Designing a helical minibinder against an Azospirillum STAS domain

A methionine at the start of a helix is the most distinctive residue of this site on a STAS domain-containing protein from Azospirillum. Several side chains of the starting binder, a 93-residue minibinder, gather around it.

Target sequence: MLAVSQFFGSTDKLVDGLAQAVREAGPGNRLSISLDGIDFLSMPELAAILSAVCTAERRGIAAAVSDLSPSLAALLDMAGVSLP

Starting binder: DDEDEEEIEELIEEMKKARKKVKKILDEDDDEDDPLKKKIKKFLEEIEEVPDILKKFFGKDFMEDYEDGGPKDIAKILRQILKIEDNLLKKLK

Here is the predicted structure of the unmutated complex.
């Protein structure tokens, strides 16, 4: 499981962490991304998460995003974003 | 491939144009304390950094065992970003 909150304040570290998590996961395995403690995502942060989900799906990795706060869920709904 | 690179450049320009449309509508609203407006402004604030983030994620150093990614995946995410901008425009009407 990757907790997005551990990369607080650094989109570059988030990109590094997501890329590593996808690389370490294998086909038929699960990649869990937790948004616990996250009330807002910037567009670059969202793009990094979407990229990881896209790559996981392409490689046959079961991606799941969890622990959305009501505030973050409302933001993503406004944006029309659906996360697995 | 050159066709993919051209598509990416076009999508980036479309993303920037859509951001300008959303920002223009937000700047014409006289309620600067509107919570929805503040969220949309903050959400779009760093959108021009997205192409660099995508190039970093799909670059050789992170995805070296992935032969068919890169430009096509970047374009896919940029198309999702354009859809997000369109949805935000609809919310501001």
């Amino acid at each position: 499981m990757l907790a997005v909150s551990q990369f607080f304040g650094s989109t570059d570290k988030l990109v590094d962490g997501l890329a590593q998590a996808v690389r370490e996961a294998g086909p038929g395995n699960r990649l869990s991304i937790s948004l616990d403690g996250i009330d807002f995502l910037s567009m670059p942060e969202l793009a990094a998460i979407l990229s990881a989900v896209c790559t996981a799906e392409r490689r046959g990795i079961a991606a799941a995003v969890s622990d959305l706060s009501p505030s973050l869920a409302a933001l993503l709904d406004m944006a029309g974003v659906s996360l697995p | 491939d050159d066709e993919d690179e051209e598509e990416i450049e076009e999508l980036i320009e479309e993303m920037k144009k859509a951001r300008k449309k959303v920002k223009k509508i937000l700047d014409e609203d006289d309620d600067e304390d509107d919570p929805l407006k503040k969220k949309i402004k903050k959400f779009l604030e760093e959108i021009e950094e997205v192409p660099d983030i995508l190039k970093k994620f799909f670059g050789k150093d992170f995805m070296e065992d992935y032969e068919d990614g890169g430009p096509k995946d970047i374009a896919k995410i940029l198309r999702q970003i354009l859809k997000i901008e369109d949805n935000l425009l609809k919310k501001l009407k």

The binder's second and third helices enclose that methionine, the target's Met43, and extend from the target's Met78 at one end to its Arg58 at the other. All structures and binding effects here are computed estimates that await experimental confirmation. Mutations always refer to the binder, and each mutant is built from and compared with the running best, initially the starting design.

The first mutant combines Glu46Lys, Phe57Ile and Met63Ile, and predicted binding is about the same. Lys46 still lies against the target's Pro44. The smaller Ile57 keeps the target's Val15 and Ser51, exchanging Leu18, Ala19 and Ala52 for Ala48, while Ile63 leaves its Thr55. An aromatic ring at 57 thus appears dispensable here.

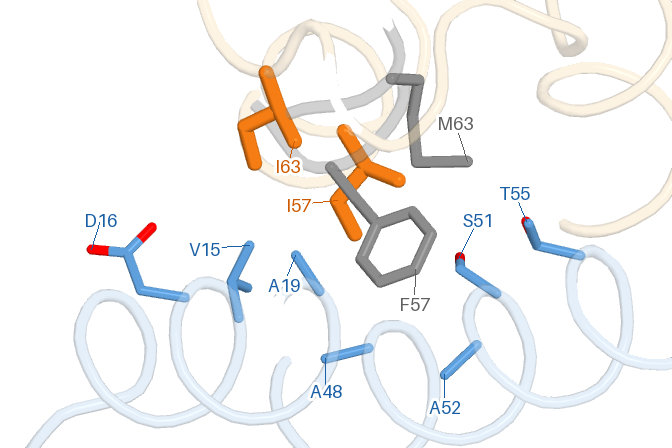
Phe57Ile and Met63Ile near the target's Val15, Ser51 and Thr55, with old side chains gray, new ones orange and target residues blue. Here and below, any dashes link polar atoms that lie close in one sampled model; a bond that most other predictions lack is treated as absent in the text.

With Asp61Gln, Phe62Tyr and Met63Tyr, predicted affinity hardly changes. All three positions end up without lasting contact, releasing the target's Ala19, Arg23 and Thr55. The original residues, around the end of the second helix, probably contribute little.

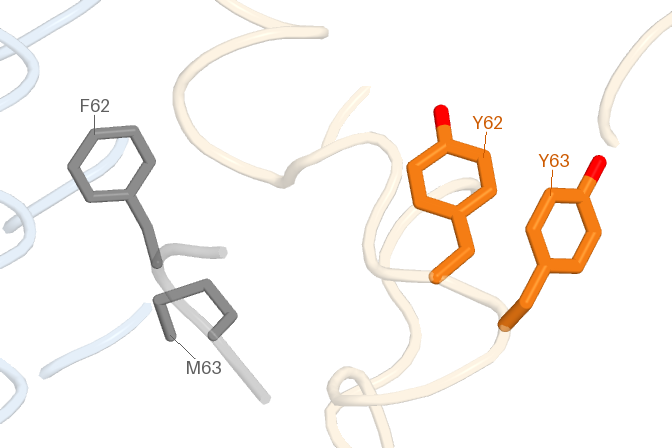
Phe62Tyr and Met63Tyr, with the old binder overlaid on the new pose and no target residue near enough to draw.

Leu36Ile, Lys56Ile and Ile81Glu make predicted binding far weaker, and no reliable pose emerges. Previously, Leu36 touched the target's Met78, Lys56 paired with its Asp16, and Ile81 met its Met43. Losing a salt bridge and putting a charge beside methionine are plausible, unconfirmed causes.

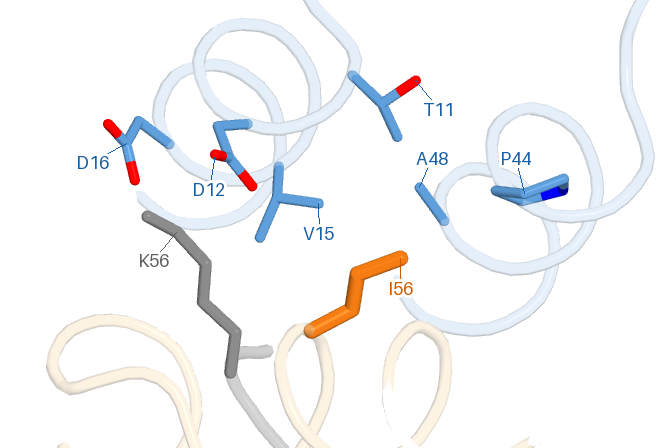
Lys56Ile, overlaid on the earlier design's pose, near the target's Asp12, Val15 and Asp16.

Computed binding goes down sharply for Glu46Asp, Leu54Arg and Lys91Asn. The shorter Asp46 only grazes the target's Pro44. Arg54, replacing a leucine that scarcely reached the target, hydrogen-bonds to its Thr55 and Ser51 backbone, and Asn91 bonds to its Met78 backbone. These bonds may not repay the cost of stripping water from arginine at the interface.

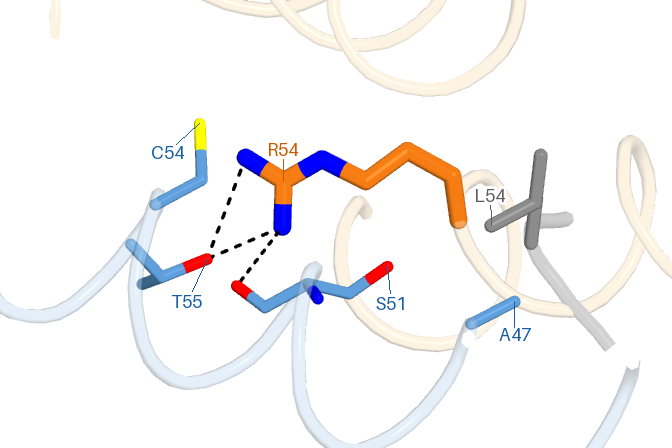
Leu54Arg beside the target's Ala47, Ser51, Cys54 and Thr55.

Val50Ala, Asp68Ser and Asn87Tyr together decrease predicted affinity greatly. Ala50 retains the target's Met43 but cannot reach Pro44 or Ala47, and Ser68 loses the salt bridge to its Arg58. Tyr87 trades a hydrogen bond to the target's Ala79 backbone for wider packing, which seemingly cannot compensate.

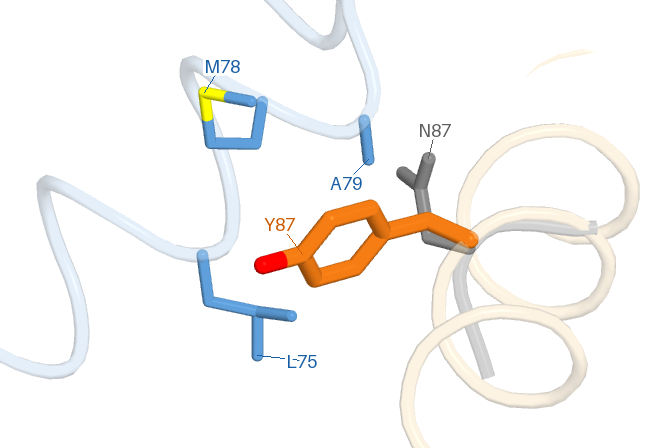
Asn87Tyr by the target's Leu75, Met78 and Ala79, with the old binder overlaid on the new pose.

For Leu36Gln, Phe57Tyr and Tyr66Arg, predicted binding is weaker. Tyr57 preserves the phenylalanine's contacts and adds the target's Thr55, while Arg66 leaves the like-charged Arg58 and Arg59. Gln36 still meets the target's Met78, but a polar amide probably suits that sulfur-bearing, nonpolar side chain less than leucine does.

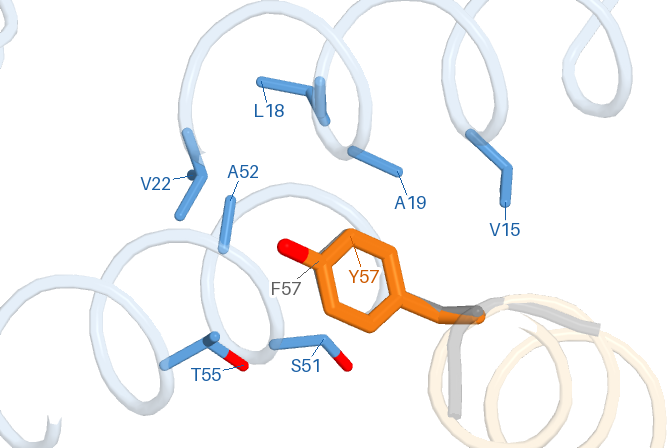
Phe57Tyr among the target's Val15, Leu18, Ala19, Ser51 and Thr55.

The combination of Val50Leu, Phe57Tyr and Ile81Arg sends computed binding far down and leaves no trustworthy pose. Val50 and Ile81 both lay against the target's Met43. Either charge at 81 has now accompanied an uncertain pose, suggesting a need for nonpolar chemistry, although crowding at 50 or the hydroxyl at 57 could contribute.

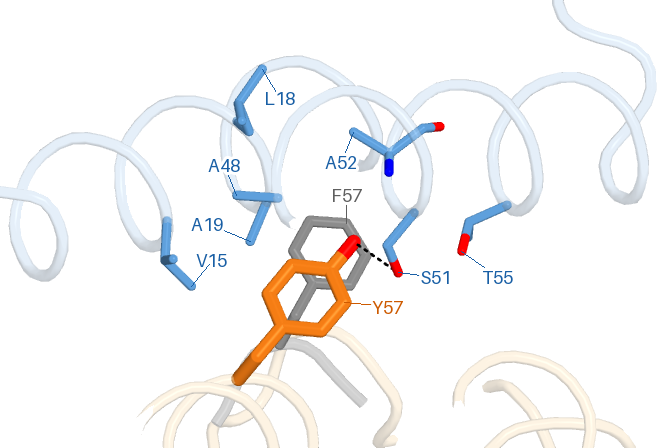
Phe57Tyr with the target's Val15, Ala19, Ser51 and Ala52.

Predicted affinity decreases steeply with Leu44Pro, Asp68Glu and Asp73Ser. Neither Glu68 nor Ser73 maintains its predecessor's salt bridge to the target's Arg58. Leu44 only brushed the target's Met43, but proline lacks a backbone amide hydrogen and may distort the second helix; the neighbouring binder Phe43 does lose some packing.

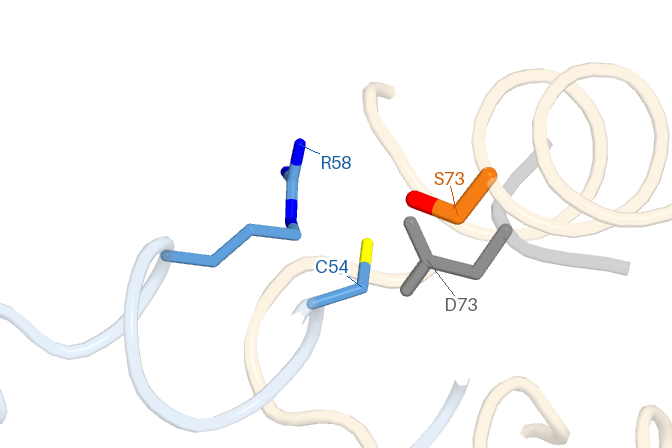
Asp73Ser near the target's Cys54 and Arg58.

Glu49Gly, Asp61Pro and Asn87Glu leave computed binding essentially level. Positions 49 and 61 had only glancing contacts, with the target's Pro44 and Arg23 respectively. Glu87 stays against the target's Ala79 without the backbone hydrogen bond, so that bond appears expendable.

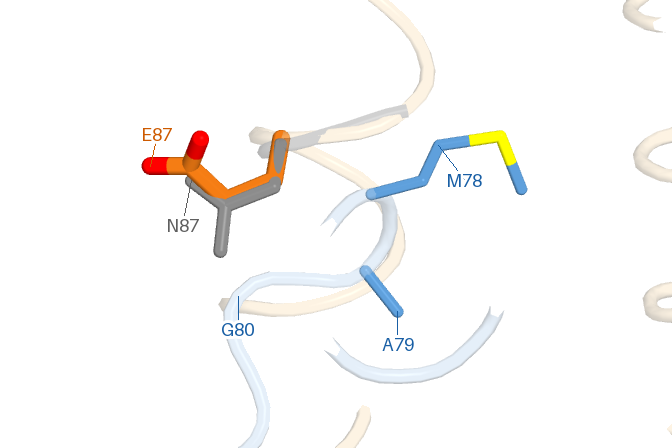
Asn87Glu beside the target's Met78, Ala79 and Gly80.

When Phe58Met, Asp68Gly and Lys76Glu are combined, predicted binding is weaker. Met58 slips off the target's Ser51, Gly68 cannot pair with its Arg58, and Glu76 leaves its Cys54. All three losses fall along one target helix, and any could be responsible.

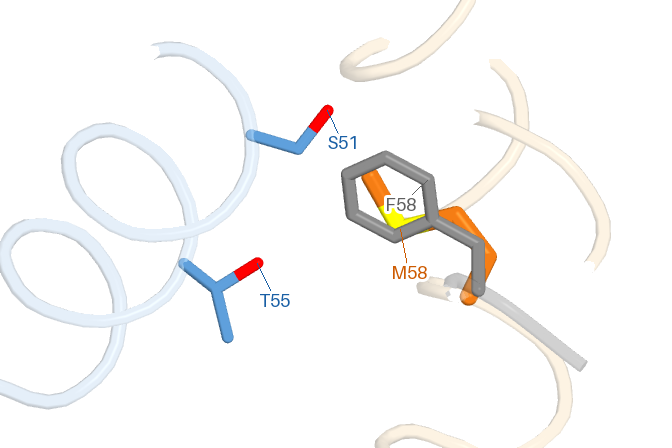
Phe58Met near the target's Ser51 and Thr55.

Lys42Arg, Phe62Tyr and Tyr66Glu bring no appreciable change in predicted affinity. Arg42 rests on the target's Phe40 as lysine did. Tyr62 this time adds packing on the target's Val15 and a hydrogen bond to its Asp16, while Glu66 abandons Arg58 and Arg59. The gain and loss may cancel, or both may be minor.

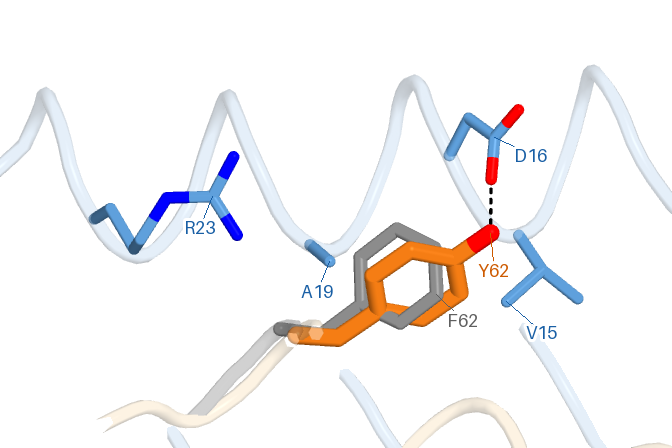
Phe62Tyr with the target's Val15, Asp16, Ala19 and Arg23.

With Phe43Met, Asp61Ile and Glu85Leu, predicted binding is stronger, and this mutant becomes the running best. The binder's new Met43 touches less than the ring did, but keeps the target's Phe40, Met43 and Leu75 and forms a backbone-to-backbone hydrogen bond with the target's Met43. Ile61 covers the target's Ala19, Val22 and Thr55, which aspartate left uncovered. Since glutamine and proline made no steady contact there, nonpolar bulk at 61 is a plausible contributor. Position 85 stays away from the target.

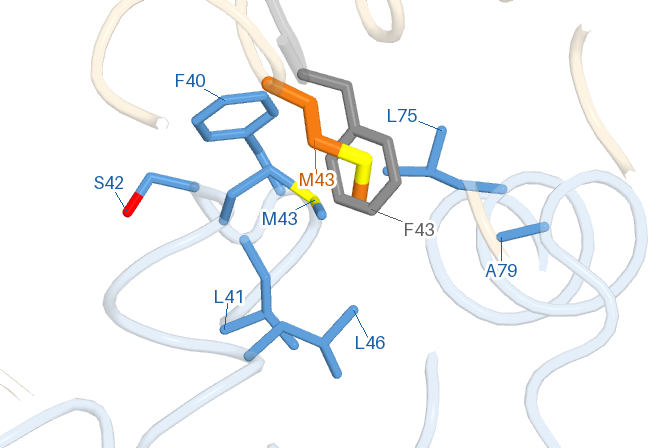
Phe43Met among the target's Phe40, Met43, Leu46 and Leu75.

Computed binding goes down with Leu36Phe, Ile53Val and Phe58Leu. Phe36 adds the target's Ala74, but the shorter Val53 exchanges its Val15 for Ala48. Leu58, like methionine earlier, loses the target's Ser51, hinting that this spot suits a broad ring.

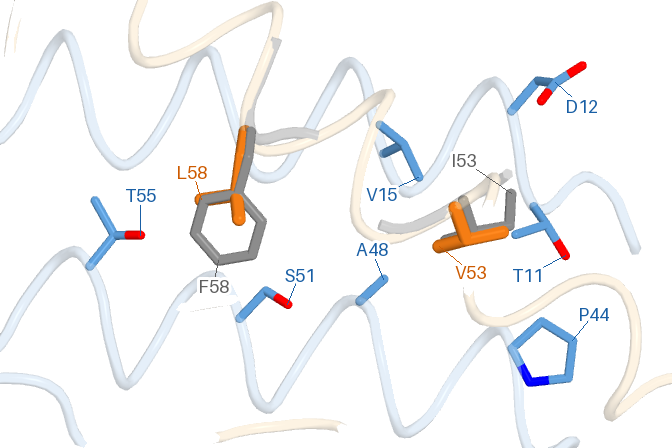
Ile53Val and Phe58Leu near the target's Thr11, Val15, Ala48 and Ser51.

Predicted binding holds steady for Lys42Glu, Asp65Gly and Gln80Leu. Glu42 still leans on the target's Phe40, so the side chain's carbon stem probably matters more than its charge. Loop position 65 remains out of contact, and position 80 shifts its faint touch from the target's Leu50 to Cys54.

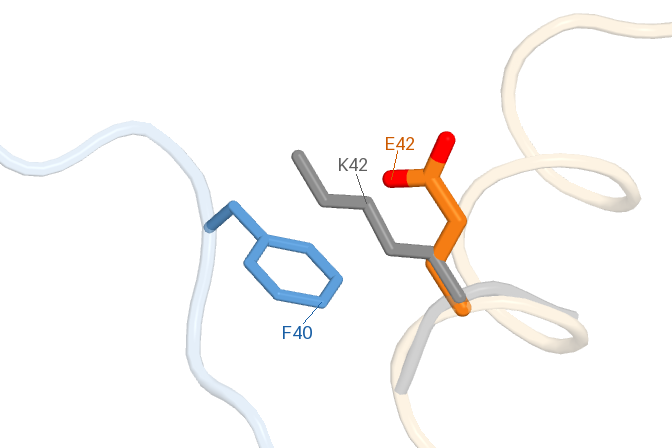
Lys42Glu against the target's Phe40.

Ile47Val, Glu64Lys and Ile84Gln scarcely alter predicted affinity. Val47 still reaches the target's Met43, and Gln84 keeps its Ala79 and Val81 despite being polar. Lys64 forfeits a loop salt bridge to the target's Arg23, apparently at little cost.

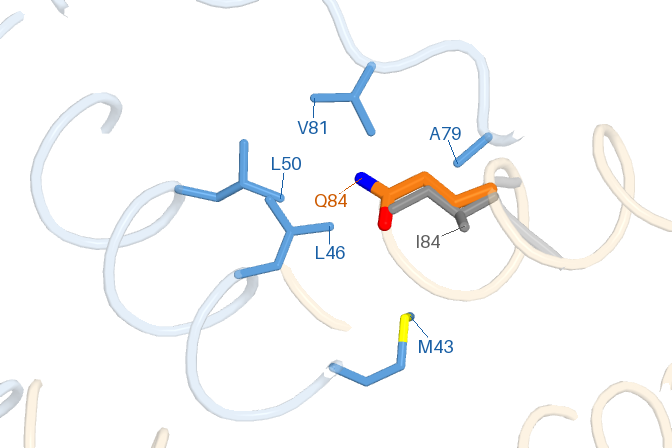
Ile84Gln near the target's Met43, Ala79 and Val81.

For Met43Ile, Lys56Arg and Lys76Ser, predicted affinity decreases. Ile43 loses both packing and the backbone bond with the target's Met43, perhaps because branching near the backbone hinders a close approach. Arg56 retains lysine's salt bridges to the target's Asp12 and Asp16, whereas Ser76 no longer reaches its Cys54.

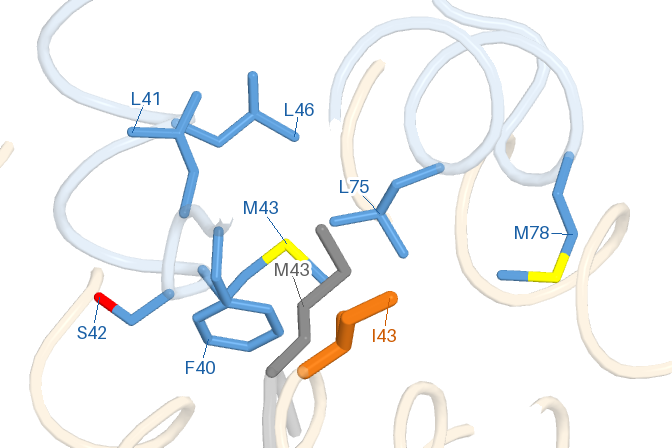
Met43Ile beside the target's Phe40, Met43 and Leu75.

Lys60Gln, Gly69Gln and Asp73Met make computed binding go up, and all three are carried into the running best. Gln60 replaces a salt bridge to the target's Asp16 with a hydrogen bond, and its backbone bonds to the target's Arg23. Gln69 supplies a hydrogen bond to the target's Arg58 where glycine offered nothing. Met73 gives up the salt bridge to that arginine but packs against it and Cys54, which serine only brushed. Arg58 may therefore be served well by nonpolar cover together with a neutral polar partner.

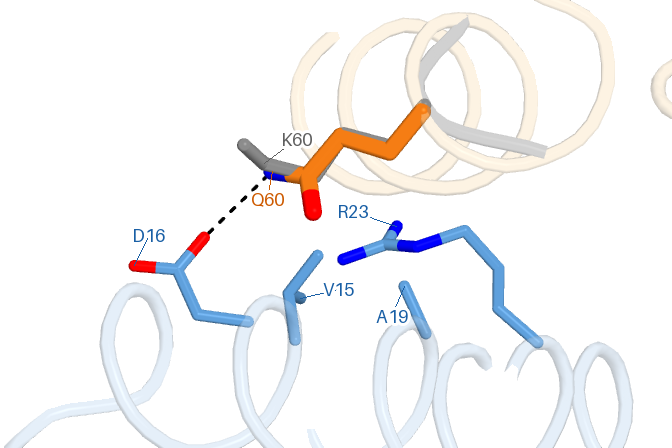
Lys60Gln with the target's Asp16, Ala19 and Arg23.

Predicted binding is weaker with Lys39Gly, Val50Phe and Lys56Ala. Gly39 loses hydrogen bonds to the target's Ser71 and Asp39 backbone, and Ala56 loses the salt bridges to its Asp12 and Asp16. Phe50, though larger than valine, misses the target's Pro44, suggesting that shape matters more than bulk there.

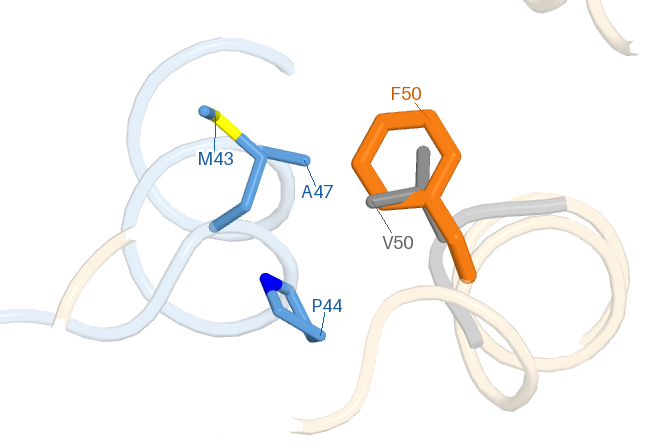
Val50Phe by the target's Met43, Pro44 and Ala47.

The best design overall carries Phe43Met, Lys60Gln, Asp61Ile, Gly69Gln, Asp73Met and Glu85Leu. Its interface is modelled with confidence, and its predicted binding is far stronger than at the start.

Final binder: DDEDEEEIEELIEEMKKARKKVKKILDEDDDEDDPLKKKIKKMLEEIEEVPDILKKFFGQIFMEDYEDQGPKMIAKILRQILKILDNLLKKLK

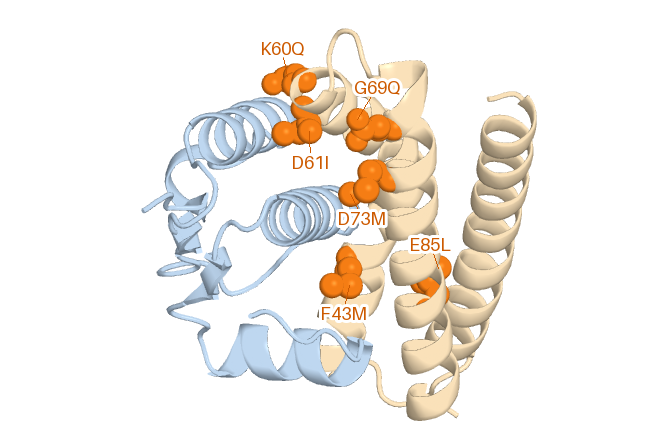
The final complex, with the target pale blue, the binder pale orange and side chains changed from the start as orange spheres.

Because mutations came in groups, the preferences of single positions remain inferences. The predictions favor a nonpolar collar around the target's Met43, made of binder methionine at 43, isoleucine or valine at 47, valine at 50 and isoleucine at 81. Further along, they favor leucine at 36 against the target's Met78, phenylalanine or isoleucine at 57 by its Val15, phenylalanine at 58 on its Ser51, and isoleucine at 61 over its Ala19 and Val22. Among polar contacts, they favor binder lysines at 39 and 56 and glutamine at 60, with Gln69 and Met73 jointly engaging the target's Arg58. Binder positions 42, 62, 63 and 84 appear tolerant. The changes to avoid, judged by predicted binding, are charge at 54 or 81, resizing Val50, proline at 44, and removing partners of the target's Arg58 from 68 and 73 without replacement.